Biochemist: The target is topoisomerase I from Bacillus cereus: MAVTIGNRTYRNVEQWQVDFIVTHADRKLKDIGKEINLDERRVGEILKLLGIKRTRHRNIYLPKTAEVEQILLSLDLAFIKQKRIDKWSIDFYLGRKYCLDVHGKWAHSLPKIKERDKRKLLFMEESCYKYLVIHEEELANKEKVLQKIKEFTMGFPC

The starting minibinder is: SISFEELKEKILRELRENGYEIRRVNAFMEEDGQVLVILATLMTDQSESEARRFAERLERVIVSLLPPGSKAQVELIFNEFTGRPVINVGVEKQ

The two are predicted to dock like this:
Amino acid sequence: MAVTIGNRTYRNVEQWQVDFIVTHADRKLKDIGKEINLDERRVGEILKLLGIKRTRHRNIYLPKTAEVEQILLSLDLAFIKQKRIDKWSIDFYLGRKYCLDVHGKWAHSLPKIKERDKRKLLFMEESCYKYLVIHEEELANKEKVLQKIKEFTMGFPC
Amino acid sequence: SISFEELKEKILRELRENGYEIRRVNAFMEEDGQVLVILATLMTDQSESEARRFAERLERVIVSLLPPGSKAQVELIFNEFTGRPVINVGVEKQ
């Protein structure tokens, strides 16, 4: 059966495959393609024709706080999310002036954001906060991040 | 007005009275009494939807006990490592 997407007609693509691509657009193209037996380049082409922005672009500008939240839970650490301290928003406030932020790789590589990051770090240091930043790319090794947070909170009452 | 210690005790009682077995509690209070945070690991036979409705109700109860301008967050989170529900309560008293 043939499926028309935008101005293109695909004779070797079925509507259920298009529906699957749309529903699972947040997954890796390779994984999507394997599930529906389509080449990953074809999957990416279809997404582009449909005008669907992949979750990857959104995730680049959003912190990966959910994974860090789970690590905090595994360490049995209590926290407030998105706490305001002065003009700054802190992803996780752990109490006793312990603050933890998660930085997305692309968002925090922008010059304006880097300058803001420098001012925030200076404020934390000058105000005697204990401040840890977890970069998104570090989350490829969750055990290392878990140990980093554990060491950060060493001596922290439970 | 309610103290944070009294509020903590009331929150834990509400959990037990609503079918939650409390397996572990971690909490902190800021020295000036403006912040209370409670992390409670729970066991329950309730569905996820029932637990989320309870969390919403608990949040409203907490807000009703606080001075105007105070903030409360009650969040049901499922711990991926243990498979158990966790309730996280954050209170900022005005």

Structural biologist: All structures and outcomes here are computed predictions, plausible but not confirmed by measurement.

Biochemist: The first trial is Glu30→Ile. The binder's Glu30 packs against target Tyr93 and hydrogen-bonds to both it and the Arg96 backbone. Is predicted binding up, down or flat?

Structural biologist: Far down, with no reliable bound arrangement. Isoleucine's side chain cannot hydrogen-bond, so those polar links probably help anchor the binder.

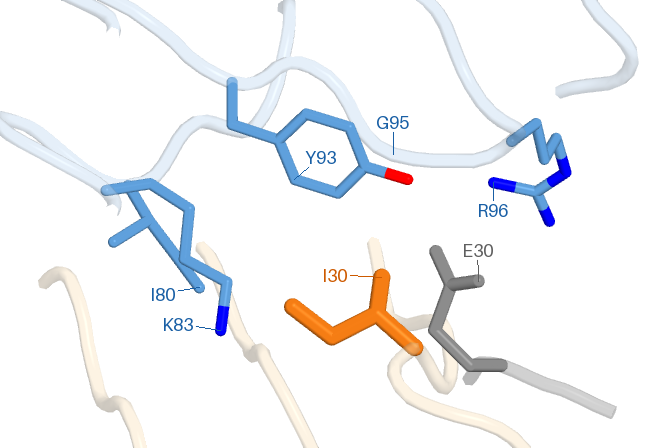
Glu30→Ile near target Tyr93 and Arg96, with the old side chain gray, the new one orange and target residues blue. Dashes in these pictures mark polar contacts in a single prediction; the description keeps to bonds found in a majority of the models.

Biochemist: The binder's Glu92 forms a salt bridge with target Lys83. Could Glu92→Asn weaken the interaction?

Structural biologist: Yes, it likely weakens it greatly, and no dependable complex emerges. Asparagine is shorter and neutral, so reach or charge may matter.

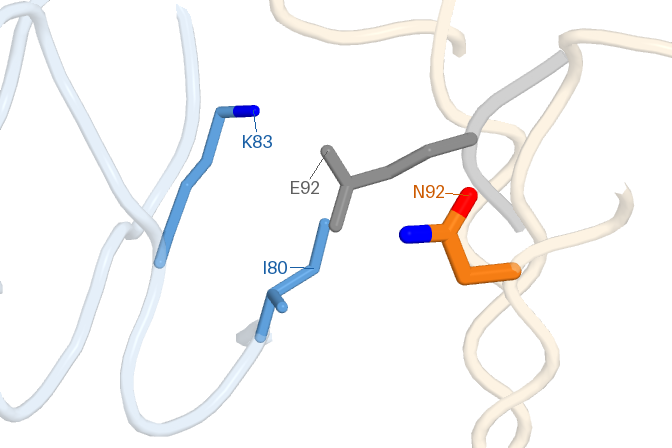
Glu92→Asn beside target Ile80 and Lys83.

Biochemist: Give me a call on Glu92→Lys, at that same salt bridge: keep, cut or indifferent?

Structural biologist: Cut; predicted binding is much worse, and placement is again uncertain. Lysine has length but would repel target Lys83. Together, the two variants suggest this position needs negative charge.

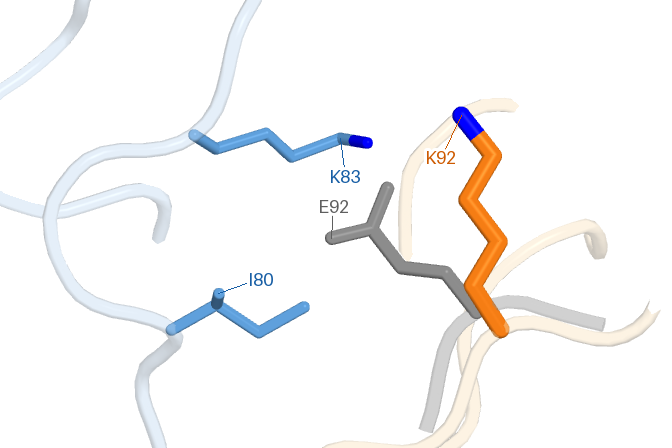
Glu92→Lys beside target Ile80 and Lys83.

Biochemist: The binder's Leu39 rests against target Leu73, Asp76 and Ala78. Is the Leu39→Ala variant worse at binding than the incumbent?

Structural biologist: Yes, it is predicted to be far worse, without a convincing fit. A lone methyl group probably leaves this largely hydrophobic patch uncovered.

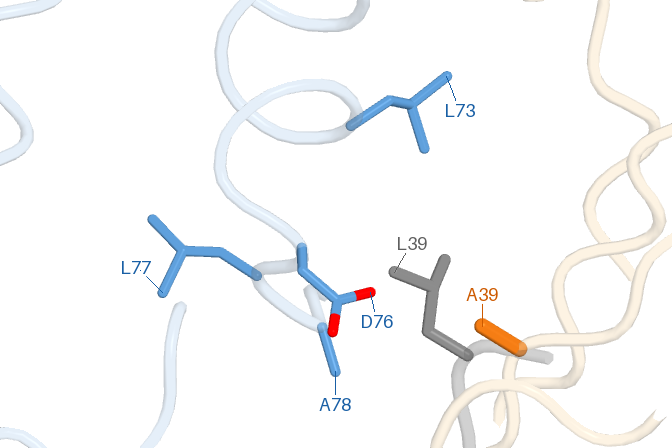
Leu39→Ala near target Leu73, Asp76 and Ala78.

Biochemist: Neither Phe4, in the binder's first helix, nor Pro85, in its fourth strand, steadily touches the target. Do Phe4→Leu and Pro85→Tyr together improve complementarity?

Structural biologist: Yes, predicted binding improves, and this becomes the incumbent. Neither new residue makes steady contact. Binder Asn79 now meets target Leu73, while binder Asn26 loses its hydrogen bond to the target's Asp76 backbone. The effect may be indirect, and neither mutation can be credited alone.

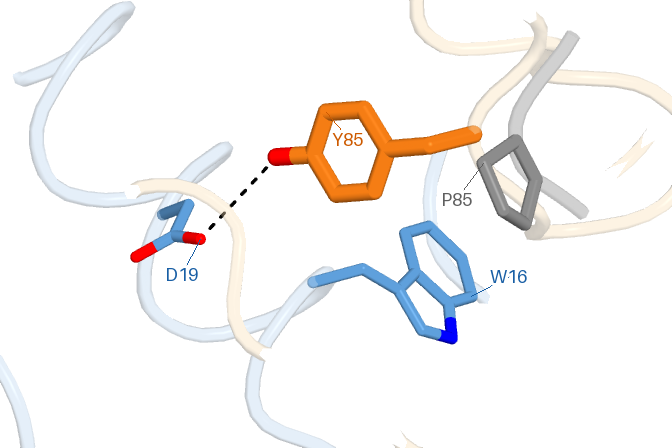
Pro85→Tyr, shown with target Trp16 and Asp19.

Biochemist: The binder's Asn88 hydrogen-bonds to the backbone of target Phe79. Up, down or flat after Asn88→Arg?

Structural biologist: Down, by prediction. Arginine keeps that bond and packs on Phe79. Binder Phe81 gains target Ile71, but binder Ile77 loses target Glu69. These contacts don't clearly explain the decline, though positive charge near target Lys81 could contribute.

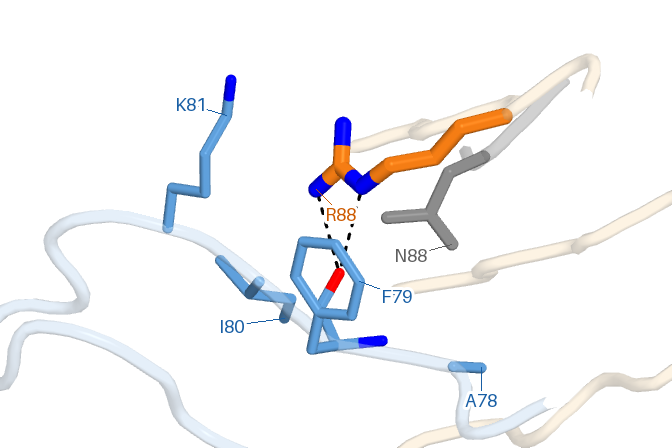
Asn88→Arg near target Phe79, Ile80 and Lys81.

Biochemist: Val37, in the binder's second strand, touches target Ala78, Phe79 and Ile80. Could Val37→Ala weaken the interaction?

Structural biologist: Unlikely; it should strengthen it, so the mutation is carried forward. Alanine touches only Ile80, but binder Val35 now reaches Ile80 too. Binder Asn26 regains its bond to target Asp76, and binder Asn88 trades its hydrogen bond with target Phe79 for packing. The smaller side chain may let its neighbors settle against the target.

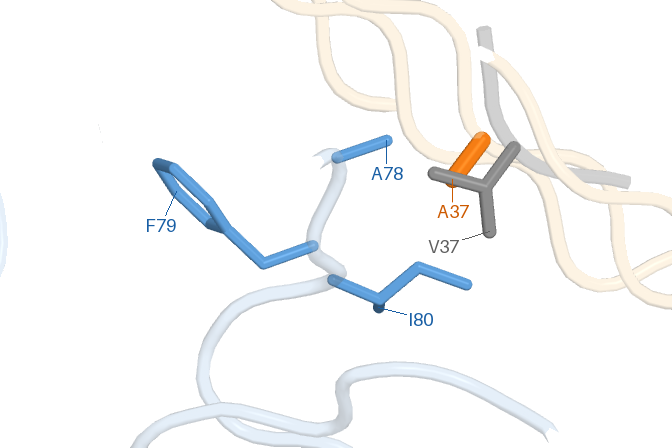
Val37→Ala near target Ala78, Phe79 and Ile80.

Biochemist: The binder's Leu36 grazes target Ile80, and its Asn79 lies against target Leu73. What's your call on Leu36→Met with Asn79→Met?

Structural biologist: Cut; predicted binding worsens sharply, leaving no trustworthy arrangement. Methionine might be too long at position 79 or disturb the binder's own packing at 36, but the pair cannot be separated.

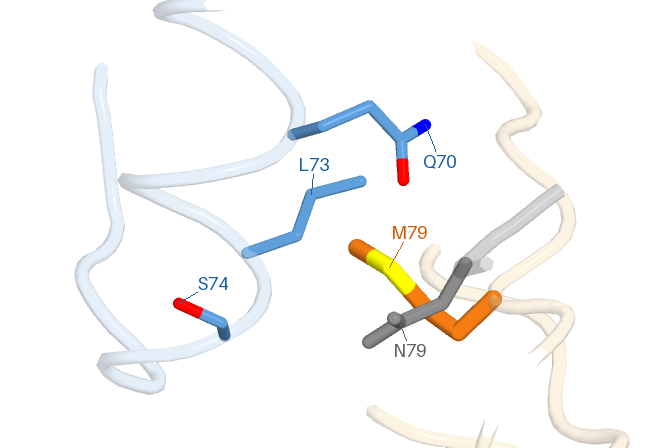
Asn79→Met near target Gln70, Leu73 and Ser74.

Biochemist: The binder's Val35 packs against target Ile80. Does the Val35→Asp variant bind worse than the incumbent?

Structural biologist: Yes, it is expected to. Aspartate still touches Ile80 and adds a salt bridge to target Lys83. Binder Ala37 shifts from Ile80 to target Ala78 and Phe79, and binder Asn88 recovers its hydrogen bond. Stripping water from a charge beside hydrophobic Ile80 may cost more than the bridge repays.

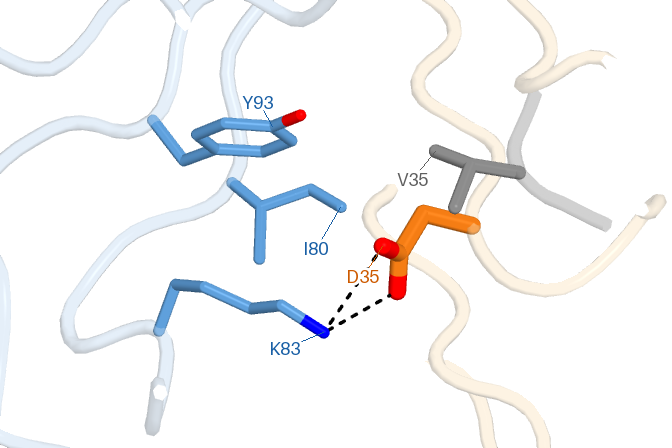
Val35→Asp near target Ile80, Lys83 and Tyr93.

Biochemist: The binder's Gln73 brushes target Lys81, and its loop residue Phe81 sits on target Ser74. Do Gln73→Arg and Phe81→Leu improve complementarity?

Structural biologist: No, predicted binding is about the same, so the incumbent stays. Leucine touches target Gln70, Ile71 and Ser74, binder Leu39 reaches target Leu77, and binder Thr41 hydrogen-bonds to target Asp76. Arginine, however, packs against the like-charged target Lys81, which may cancel those gains.

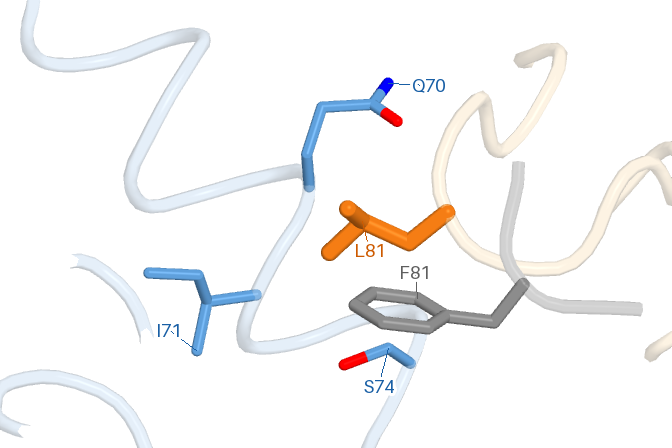
Phe81→Leu near target Gln70, Ile71 and Ser74.

Biochemist: Now take Asn79→Thr with Phe81→Tyr, where the old residues touch target Leu73 and Ser74 respectively. Up, down or flat?

Structural biologist: Roughly flat in the predictions, so neither is kept. Threonine only skims target Gln70 and Leu73, tyrosine has no steady partner, and binder Phe78 and Glu80 lose their backbone bonds to Gln70. Perhaps in compensation, binder Glu30 meets target Gly95 and binder Glu31 pairs with target Lys83.

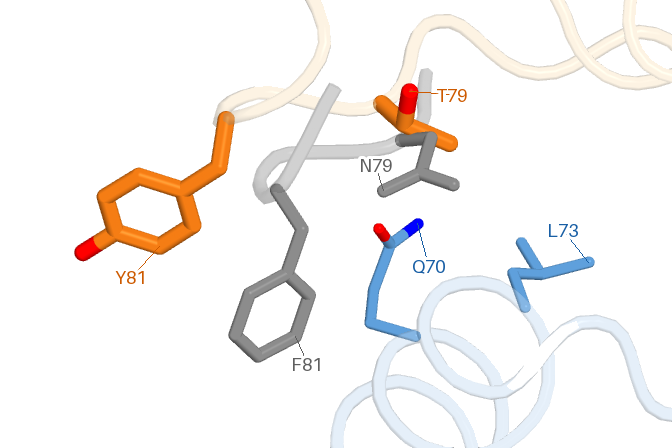
Asn79→Thr and Phe81→Tyr, shown with target Gln70 and Leu73.

Biochemist: Could Asn79→Tyr alone, replacing that contact with target Leu73, weaken the interaction?

Structural biologist: Yes, it likely weakens it greatly. The binder docks differently, with tyrosine just grazing target Asp19. The original site may lack room for a large side chain, which would also fit the methionine and threonine trials, though both involved a second mutation.

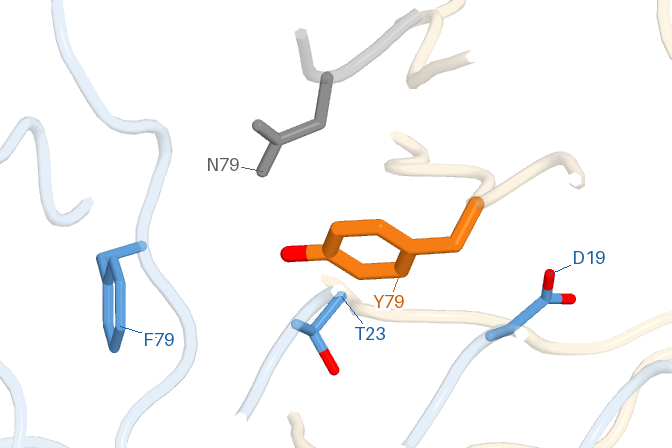
Asn79→Tyr, shown with target Asp19, Thr23 and Phe79.

Biochemist: Met29, in the binder's first strand, has no steady contact with the target. Keep, cut or indifferent on Met29→Glu?

Structural biologist: Keep; predicted binding improves, making this the incumbent. Glutamate has no steady contact either, but the binder shifts. Its Arg23 takes over the salt bridge to target Asp76 from its Arg24, which replaces its Asn26 in bonding to the Asp76 backbone. Binder Phe28 leaves target Ala78. Why the mutation causes this is unclear.

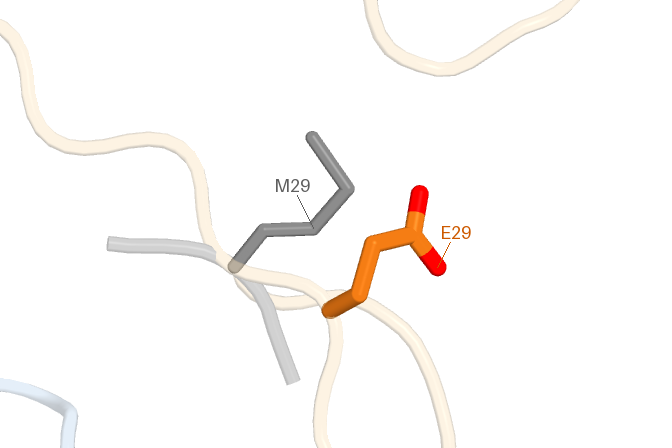
Met29→Glu, with no target residue close enough to be drawn.

Biochemist: The binder's Tyr85 also lacks a steady partner on the target. Is the Tyr85→Glu variant worse than the incumbent?

Structural biologist: Yes, far worse by prediction, with no credible docking. Contacts don't explain it. Both proline and tyrosine allow a modelled complex, so charge here may disturb the binder's own structure.

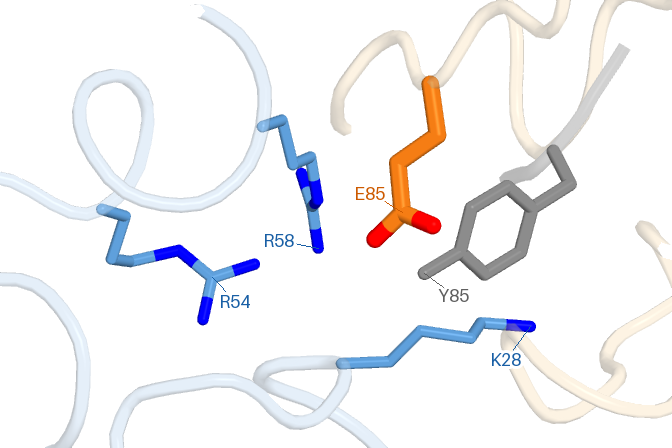
Tyr85→Glu, overlaid on the earlier complex with target Lys28, Arg54 and Arg58.

Biochemist: The binder's Gln73 now packs on target Ile80 and Lys81 and hydrogen-bonds to the Lys81 backbone. Does Gln73→Leu improve complementarity?

Structural biologist: No, predicted binding is essentially unchanged, and the incumbent stands. Leucine retains only the packing on Lys81, and binder Arg24 stops packing on target Asp76. The glutamine's hydrogen bond seems dispensable.

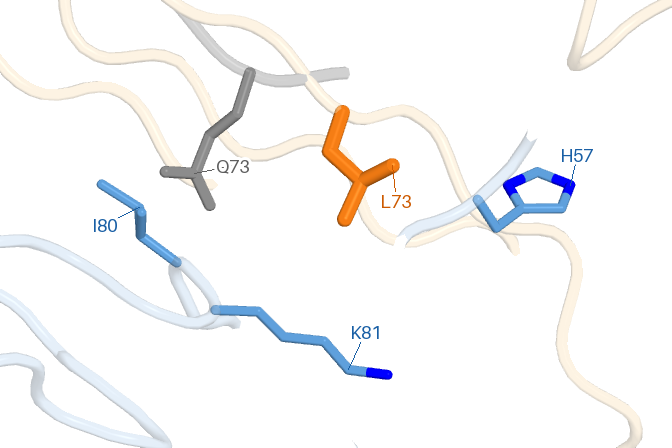
Gln73→Leu near target His57, Ile80 and Lys81.

Biochemist: Which design is best overall?

Structural biologist: The one carrying Phe4→Leu, Met29→Glu, Val37→Ala and Pro85→Tyr. It is predicted to bind far better than the start, with a confidently modelled interface: SISLEELKEKILRELRENGYEIRRVNAFEEEDGQVLAILATLMTDQSESEARRFAERLERVIVSLLPPGSKAQVELIFNEFTGRYVINVGVEKQ

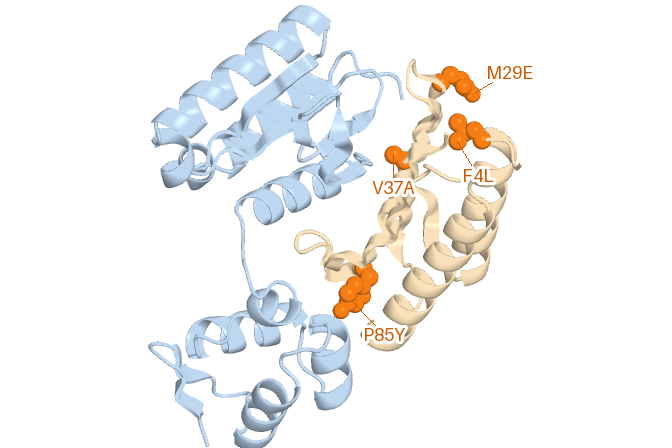
The final complex, with the target pale blue, the binder pale orange and side chains that differ from the start as orange spheres.

Biochemist: What does this target want from a binder?

Structural biologist: The predictions favor three anchors on the binder: Glu30 hydrogen-bonding to target Tyr93 and the Arg96 backbone, an acidic residue at 92 facing target Lys83, and a sizable hydrophobic residue at 39 over target Leu73 and Ala78. They also favor small alanine at 37, nonpolar valine at 35, compact side chains at 79 and 88, and, away from direct contact, Glu29 and the Leu4 and Tyr85 pair.

In the final model, binder Arg23 and Arg24 hold target Asp76, binder Glu75 pairs with target Lys81, and binder Phe28 lies against target Gly95, Arg96, Phe156 and Pro157, though no trial tests those positions. Binder positions 73 and 81 appear more tolerant. The predictions argue against weakening the anchors, adding bulk at 79, or placing arginine at 88, aspartate at 35 or glutamate at 85.